Designing a minibinder against Corynebacterium RimP

The target is ribosome maturation factor RimP from Corynebacterium.

Target sequence: MAFPTVEVLTELVTPVVAQHNMDLEGIRINKAGKKSLVAVSVDSDFRPDLDQLELVSNQISEVFDAGEAAGELSFGAGYTLEVGTPGLDQPLASARRWRRNRHRLVALEVEGKKSVERIGALNDDETAVIVVKRRGKKLVVRSVQLAENTQAVVEIEFAKPAEDELALTALEFDQALDRGEENK

Starting binder sequence: SEKFERIRRLAREQREEAEASGLKEFDYPLRVVGKVKTADGEEVEYAYASVNTPRGRELLAELREAIAEALQ

Predicted starting complex, target first:
């Protein structure tokens, strides 16, 4: 019996994560040597703390143990189960990921053009997001479509965010665009 | 074992670095709990909260190496 696939584990893990009022952001299986890492990524609007992650991890482990005892799963020589929040190095692959990273800097590439922008609000149908860039003394506000060919990864920020940038990223989508046009 | 003690020590140091840095909402929000299950039935648990400081990044790299070694 082969090591479980991501698809099989996703079906088993989804109801556990939902019971804890969290979103399943993904499952990865990394095979290194004789043992494998099963990395379960979860999140919520109220950022899970370590105690909440431990509860989810224990329930997932129980489901996996039950599957092995029933002969429905085989994890081979052993494995590590990790349950955690997404790292900043993960692409912003969904509207939810953009929403949860509001106010952060993002390294953005659209059609080969690279920029670093500050994340603002999503529009109501979650198809576009405000980004804010400093150009000299001015702040430039624009919208970016959340297309499949948009590459976005949070940019690590070592300095405290500028308050004038945060004032714009705190505005709702249409308000930010209106403010940007006033500054043109 | 020694490998598991190393993992637990590094995870503790990572949590201590997060607390000392005054972790903020814009800082690195990575939180992980892990459970290593060995073929001989041993289970080792760890938990960490990563921060975006030079020391925090070094500790995270060392912790990931220790976890990977335990998987050998």
């Amino acid at each position: 019996m082969a090591f479980p696939t991501v698809e099989v584990l996703t079906e088993l893990v989804t109801p556990v994560v939902a019971q804890h009022n969290m979103d399943l952001e993904g499952i990865r299986i990394n095979k290194a040597g004789k043992k494998s890492l099963v990395a379960v990524s979860v999140d919520s609007d109220f950022r899970p703390d370590l105690d909440q992650l431990e509860l989810v991890s224990n329930q997932i482990s129980e489901v996996f143990d039950a599957g092995e005892a029933a002969g429905e799963l085989s994890f081979g020589a052993g494995y590590t189960l990790e349950v955690g929040t997404p790292g900043l190095d993960q692409p912003l692959a969904s509207a939810r990921r953009w929403r949860r990273n509001r106010h952060r800097l993002v390294a953005l590439e659209v059609e080969g053009k690279k920029s670093v922008e500050r994340i603002g609000a999503l529009n109501d149908d979650e198809t576009a997001v405000i980004v804010v860039k400093r150009r000299g003394k001015k702040l430039v506000v624009r919208s970016v479509q959340l297309a499949e060919n948009t590459q976005a990864v949070v940019e690590i920020e070592f300095a405290k965010p500028a308050e004038d940038e945060l004032a714009l990223t705190a505005l709702e989508f249409d308000q930010a665009l209106d403010r940007g046009e006033e500054n043109k | 074992s020694e490998k598991f003690e190393r993992i637990r020590r590094l995870a503790r140091e990572q949590r201590e670095e997060a607390e000392a840095s005054g972790l903020k909402e814009f800082d690195y929000p990575l939180r992980v709990v892990g459970k290593v299950k060995t073929a001989d039935g041993e289970e080792v648990e760890y938990a960490y909260a990563s921060v975006n400081t030079p020391r925090g990044r070094e500790l995270l790299a060392e912790l990931r190496e220790a976890i990977a070694e335990a998987l050998q």

Every structure and every effect on binding described here is computed, not measured.

1. Does V32I/E45R/A70L gain or lose affinity relative to the template, the best design so far (here, the starting binder)? Prediction: It loses affinity. On binder strand 1, Ile32 rests against target Glu82 as valine did. On strand 2, Arg45 turns a like-charge pairing with target Glu54 into a salt bridge and hydrogen-bonds to Asn58, while position 70 on helix 2 still only grazes the target. The charge swap looks favorable, but binder Pro29 loses its contacts with target Thr85 and Leu88, and no clear cause emerges. The template stays.

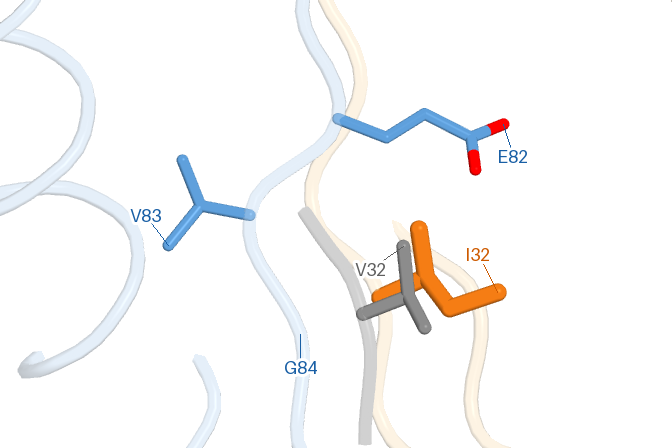
V32I beside target Glu82, Val83 and Gly84, with the old side chain gray, the new one orange and target residues blue. Here and below, any dashes link polar atoms that lie close in one sampled model; the discussion ignores those that don't recur across predictions.

2. Should L30V/Y46R be a priority when choosing binders to make? Prediction: No, binding falls sharply. In the template, strand 1 residue Leu30 touches target Gly87, and strand 2 residue Tyr46 lies against target Glu82 and hydrogen-bonds to it. The variant cannot be placed reliably, so its contacts are unknown. Arginine may be a poor substitute for the ring despite the nearby acid, but shortening Leu30 could also matter. Neither edit is kept.

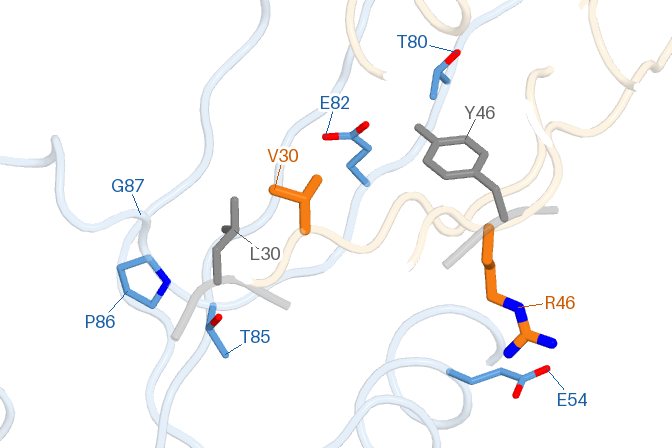
L30V/Y46R laid onto the template's pose, with target Glu54, Thr80, Glu82, Thr85, Pro86 and Gly87.

3. Does L30Q/K35E/L71Y improve binding? Prediction: No, it is roughly neutral. Binder Gln30 keeps the contact with target Gly87, adds Pro86 and hydrogen-bonds to the Thr85 backbone. Farther along strand 1, Glu35 bonds to target Ser61 where lysine bonded to Asn58, and backbone pairing with Leu81 persists. On helix 2, Tyr71 meets target Lys35 as leucine did. Together these edits seem tolerated, but the template is unchanged.

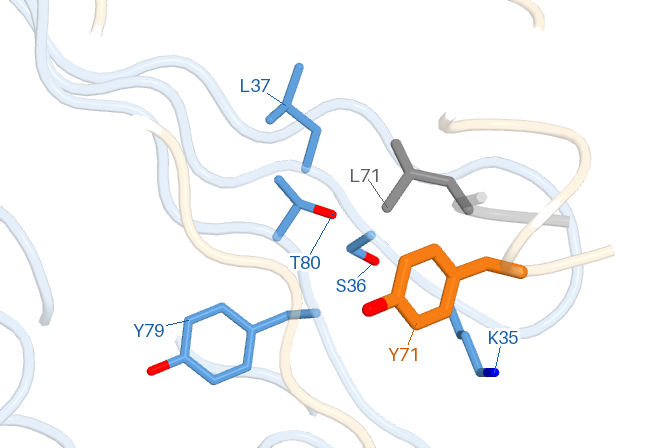
L71Y with target Lys35, Ser36, Leu37, Tyr79 and Thr80.

4. What does V32R/Y48D do to affinity? Prediction: It lowers it. Binder Arg32 keeps valine's contact with target Glu82 and adds a salt bridge. On strand 2, Asp48 gives up tyrosine's faint contact with target Leu50 and Glu82. The backbones of binder Phe26 and Pro29 also lose hydrogen bonds to target Arg104 and Thr85, respectively, which may outweigh the new charge pair. Both edits are dropped.

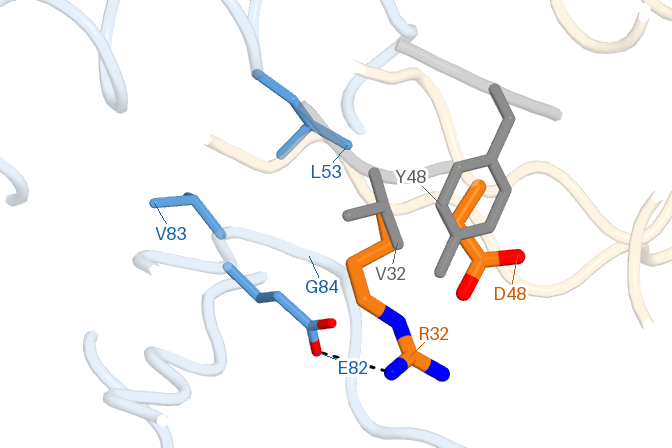
V32R/Y48D with target Leu53, Glu82, Val83 and Gly84.

5. Is K35Y/K37Y worse at binding than the template? Prediction: Yes, it is worse. Both strand 1 tyrosines preserve the lysines' backbone pairing and their hydrogen bonds to target Asn58 and Ser61, and binder Tyr35 adds contact with target Ser57. Uncharged Tyr37, however, cannot retain the salt bridge to target Asp65. That is a plausible cost, although this step does not separate the edits. The lysines stay.

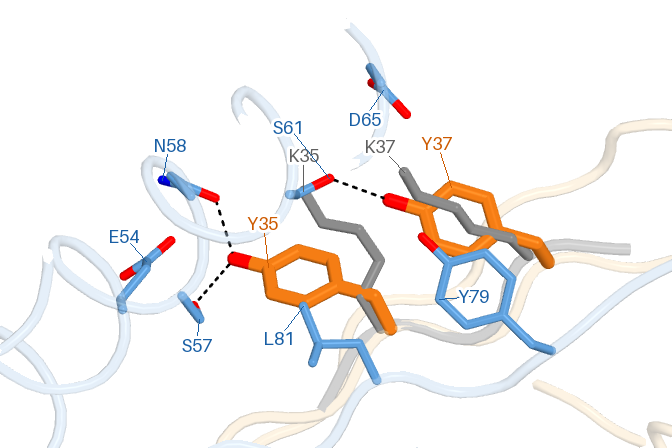
K35Y/K37Y with target Glu54, Ser57, Asn58, Ser61, Asp65, Tyr79 and Leu81.

6. Does Q14L/D27N sacrifice binding strength? Prediction: No, strength improves. Position 14 on binder helix 1 has no lasting target contact before or after. In a binder loop, Asp27 only brushed target Arg104, whereas Asn27 sits against Ile156 and hydrogen-bonds to the Glu157 backbone. A neutral amide may suit that hydrophobic and acidic patch, though Leu14 could help through the binder's fold. The gain comes despite binder Pro29 loosening from target Thr85 and Leu88. Both edits enter the template.

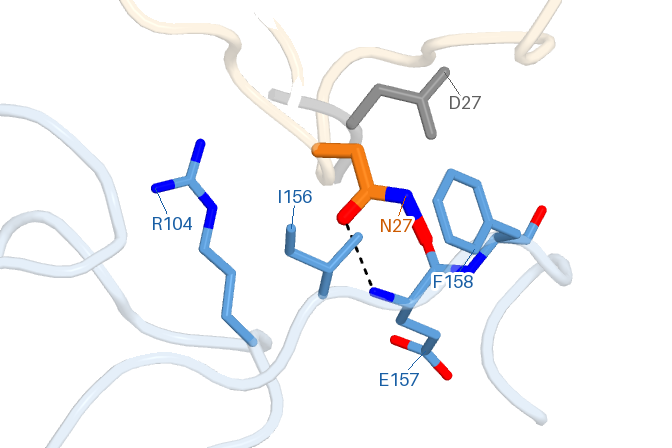
D27N with target Arg104, Ile156, Glu157 and Phe158.

7. Does R15K/E25L gain or lose affinity against the new template? Prediction: It loses affinity. Binder Arg15, on helix 1, skims target Leu50, and loop residue Glu25 skims target Arg47 and Arg104. Neither replacement holds a contact. Leucine might forfeit some attraction to those arginines, but such marginal contacts do not explain the result. The edits are discarded.

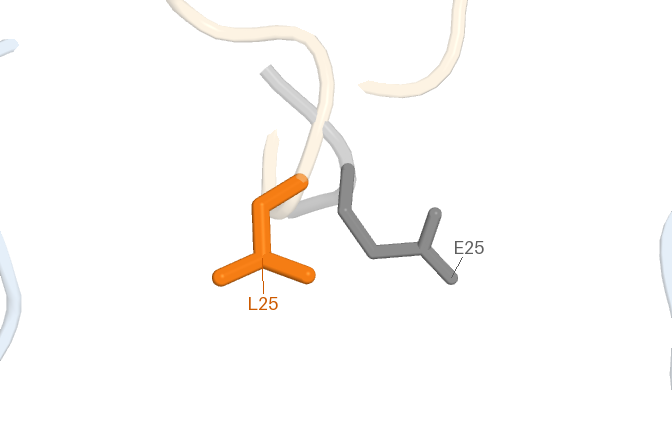
E25L, with no target residue near enough to draw.

8. Does A68S/L71A deserve priority? Prediction: Not particularly, as binding is about the same. On binder helix 2, Ser68 loses alanine's contact with target Lys35. Leu71 lay against target Lys35, Gly78 and Tyr79, while the shorter Ala71 hardly reaches Lys35 and Thr80. This suggests that the nonpolar contacts at this helix end contribute little. The template stands.

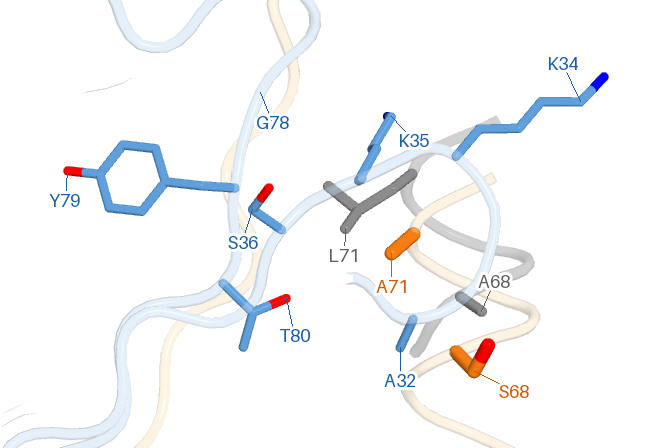
A68S/L71A with target Ala32, Lys34, Lys35, Ser36, Gly78, Tyr79 and Thr80.

9. Does E25D/R31A improve binding? Prediction: No, it makes little difference. Binder Asp25 remains at the fringe, near target Arg47. On strand 1, Ala31 loses arginine's hydrogen bond to the target Pro48 backbone and its contact with Asp49, yet keeps its backbone bonds to Thr85. The main chain appears to matter more than the side chain here. Neither edit is carried forward.

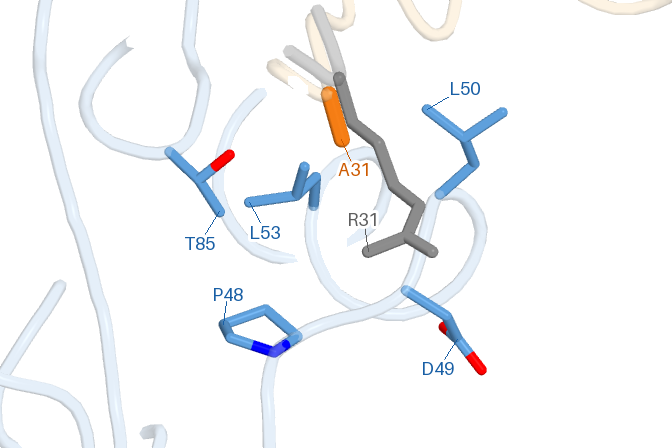
R31A with target Pro48, Asp49, Leu50, Leu53 and Thr85.

10. What does V33M/K37R/A39L do to affinity? Prediction: It lowers it. On binder strand 1, Met33 adds target Ser57 to valine's contacts with Leu53 and Glu54. Arg37 bridges to target Glu68 as well as Asp65 but loses the Ser61 hydrogen bond. Loop residue Leu39 still touches target Ala77, without alanine's backbone pairing, and binder Glu43 now lies near the like-charged target Asp65. Repulsion or extra bulk at position 33 might be responsible. The template is retained.

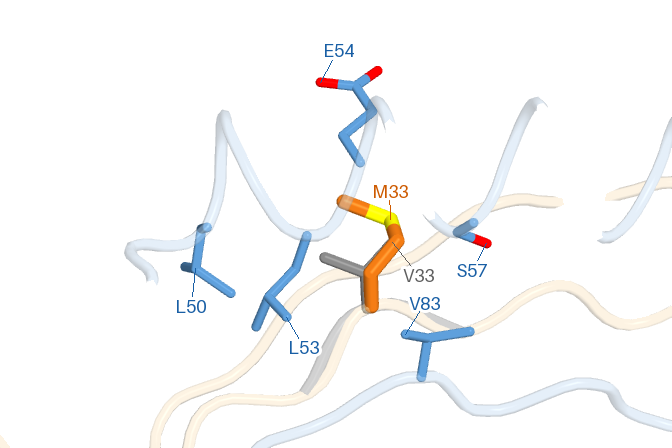
V33M with target Leu50, Leu53, Glu54, Ser57 and Val83.

11. Is P29N/A39K/L71Q worse at binding than the template? Prediction: No, it is better. Binder Pro29 scarcely met target Thr85, whereas Asn29 hydrogen-bonds to the Leu88 backbone. Gln71 keeps leucine's contacts and adds hydrogen bonds to target Thr80 and the backbones of Ser36 and Gly78. Lys39 touches target Ala77 but loses the backbone pairing. Elsewhere, binder Leu23 reaches target Ile156 and binder Phe26 leaves target Pro161. Amides both donate and accept hydrogen bonds, which may suit these stretches of backbone, though no edit can be credited alone. All three join the template.

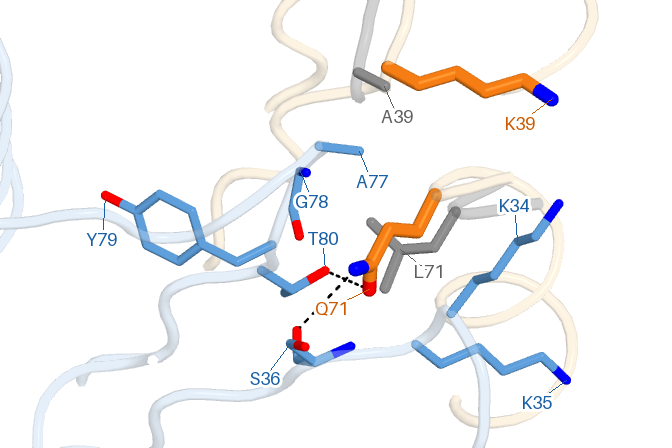
A39K/L71Q with target Lys34, Lys35, Ser36, Ala77, Gly78, Tyr79 and Thr80.

12. Does V33F/K35V/V36K sacrifice binding strength? Prediction: Yes, a great deal. In the template's strand 1, Val33 fits against target Leu53 and Glu54 and pairs with the Val83 backbone. Binder Lys35 bonds to target Ser61 and pairs with Leu81, while binder Val36 grazes target Tyr79 and Thr80. The variant has no dependable bound arrangement. Phenylalanine may crowd the target helix, and valine cannot supply lysine's side-chain hydrogen bond, but the cause is unresolved. No edit is kept.

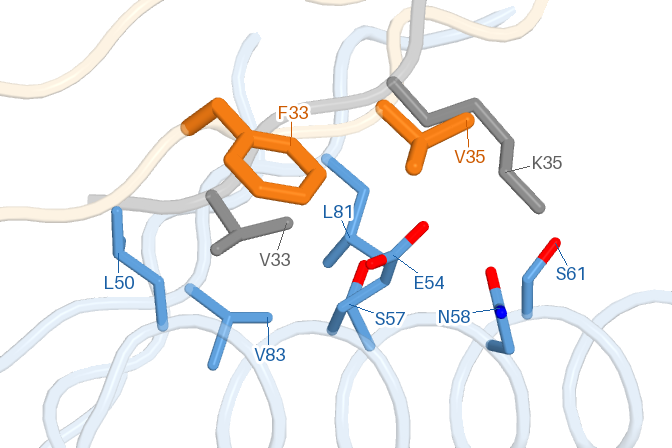
V33F/K35V with target Leu50, Glu54, Ser57, Asn58, Ser61, Leu81 and Val83.

13. Does N29W/A68Y gain or lose affinity relative to the template? Prediction: It loses affinity. Binder Trp29 trades the hydrogen bond to target Leu88 for glancing contacts with that loop, and Tyr68 touches target Lys35 as alanine did. Binder Leu23 comes away from target Ile156 and Phe158, and binder Leu30 from target Gly87. The larger rings may disturb the fit, and both are set aside.

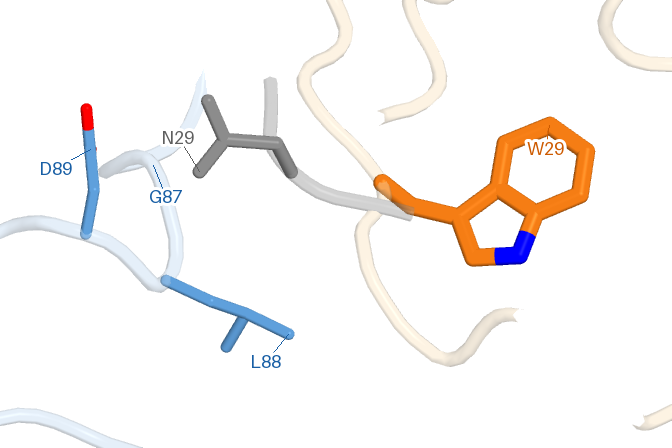
N29W with target Gly87, Leu88 and Asp89.

14. Should Y46N/I67K be prioritized? Prediction: No, binding drops steeply. Binder Tyr46 and Ile67, on helix 2, both lie against target Thr80, and the tyrosine also engages Glu82. A short amide and a charged lysine would plausibly undo this packing, although the variant's placement is too uncertain to show new contacts. As in step 2, Tyr46 is not changed alone. The template stays.

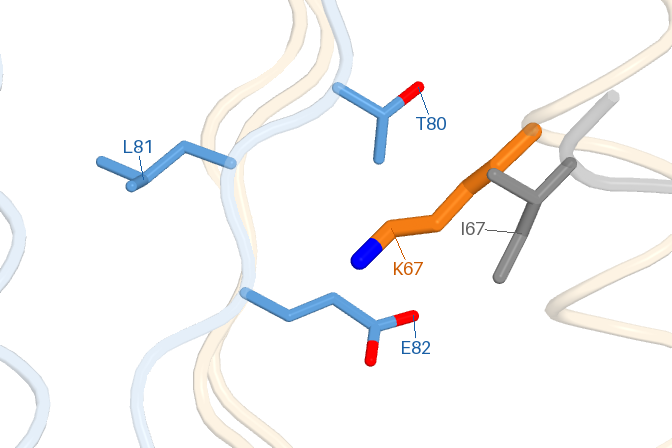
I67K with target Thr80, Leu81 and Glu82.

15. Does R31L/K35F/Q71L improve binding? Prediction: No, it makes binding worse. Binder Leu31 removes a like charge near target Arg47 and adds contact with Leu50 and Leu53. Binder Phe35 leans on target Ser57 and Asn58 but loses the Ser61 hydrogen bond. Leu71 forfeits glutamine's bonds to target Ser36, Gly78 and Thr80. Strand pairing survives, so the added packing apparently fails to repay the lost polar contacts. The edits are dropped.

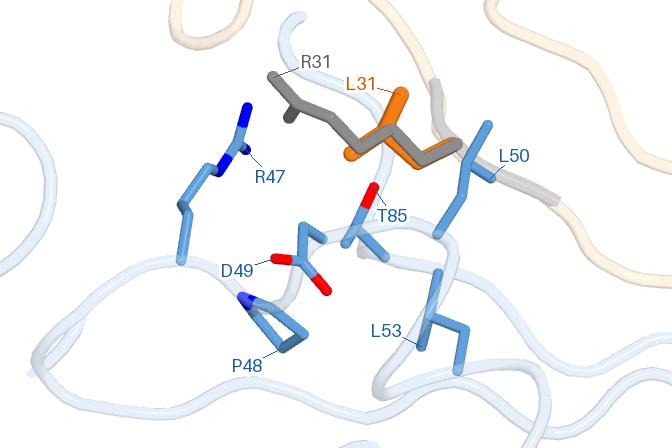
R31L with target Arg47, Pro48, Asp49, Leu50, Leu53 and Thr85.

16. What does Y28F/Q72N do to affinity? Prediction: It lowers it. Binder loop residue Phe28 settles against target Leu88, which tyrosine only brushed, while the shorter terminal Asn72 largely withdraws from target Lys35. Binder Asn29 loses its hydrogen bond, and Leu23 and Leu30 lose contact with target Ile156 and Gly87. These losses may outweigh new contacts from binder Glu25 and Asn52. The template is unchanged.

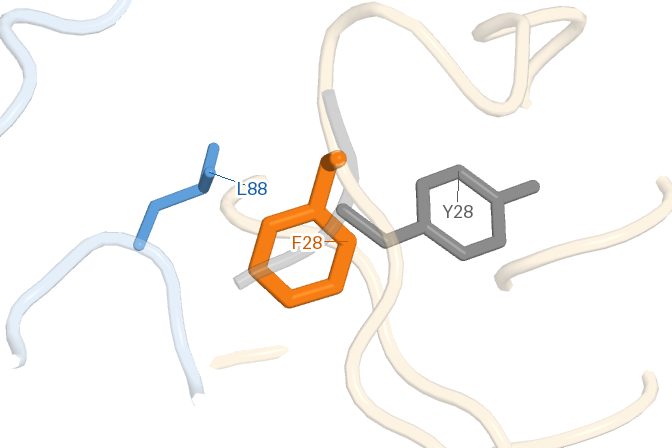
Y28F with target Leu88.

17. Is K35V/Y46D worse at binding than the template? Prediction: Yes, far worse. No trustworthy complex emerges, so any explanation is an inference. Binder Val35 has no side-chain group to bond with target Ser61, and Asp46 would replace the ring on target Thr80 with a negative charge beside Glu82. Either could contribute, and neither is kept.

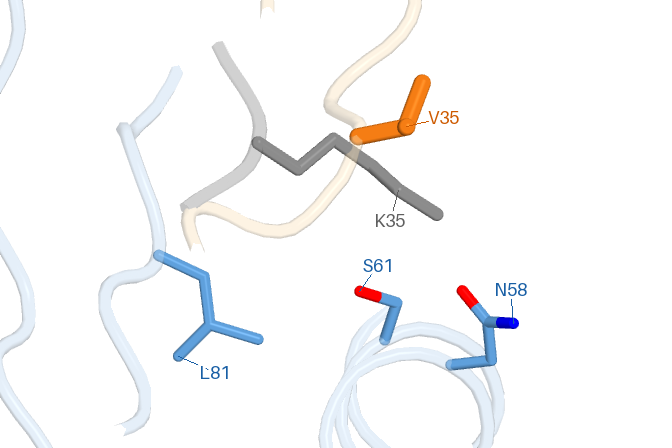
K35V with target Asn58, Ser61 and Leu81.

The best design is the template from step 11, which carries Q14L/D27N/P29N/A39K/L71Q and is predicted to bind far better than the start, with a confidently modelled interface.

Final binder sequence: SEKFERIRRLARELREEAEASGLKEFNYNLRVVGKVKTKDGEEVEYAYASVNTPRGRELLAELREAIAEAQQ

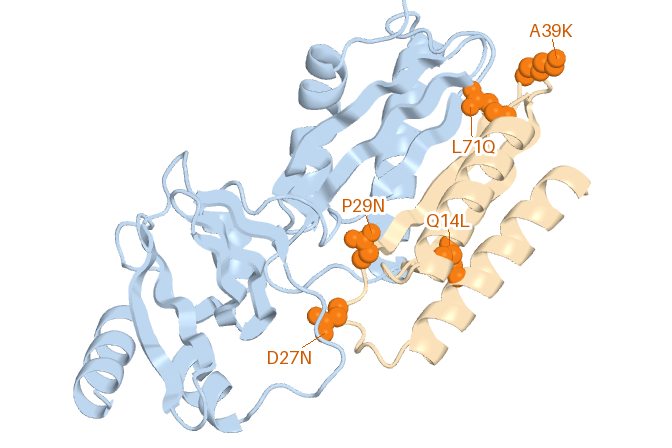
The whole final complex, with the target pale blue, the binder pale orange and side chains that differ from the start as orange spheres.

The predictions favor a binder strand whose backbone at positions 31, 33, 35 and 37 pairs with target Thr85, Val83, Leu81 and Tyr79. Along it, they favor a compact valine at 33 against the target helix, a flexible polar side chain at 35 near target Ser61, and lysine at 37 facing target Asp65. Position 31 tolerates alanine. Beside the strand, binder Tyr46 and Ile67 supply aromatic and hydrophobic packing over target Thr80, with the tyrosine also bonding to Glu82. At the edges, the predictions favor amides that reach target backbone, as binder Asn29 and Gln71 do.

They argue against replacing binder Tyr46, putting bulky residues at 29 or 33, placing valine or rings at 35, and trading hydrogen bonds for nonpolar contact. An added salt bridge does not guarantee a predicted gain. Because every step combines edits, each preference for a single position remains an inference.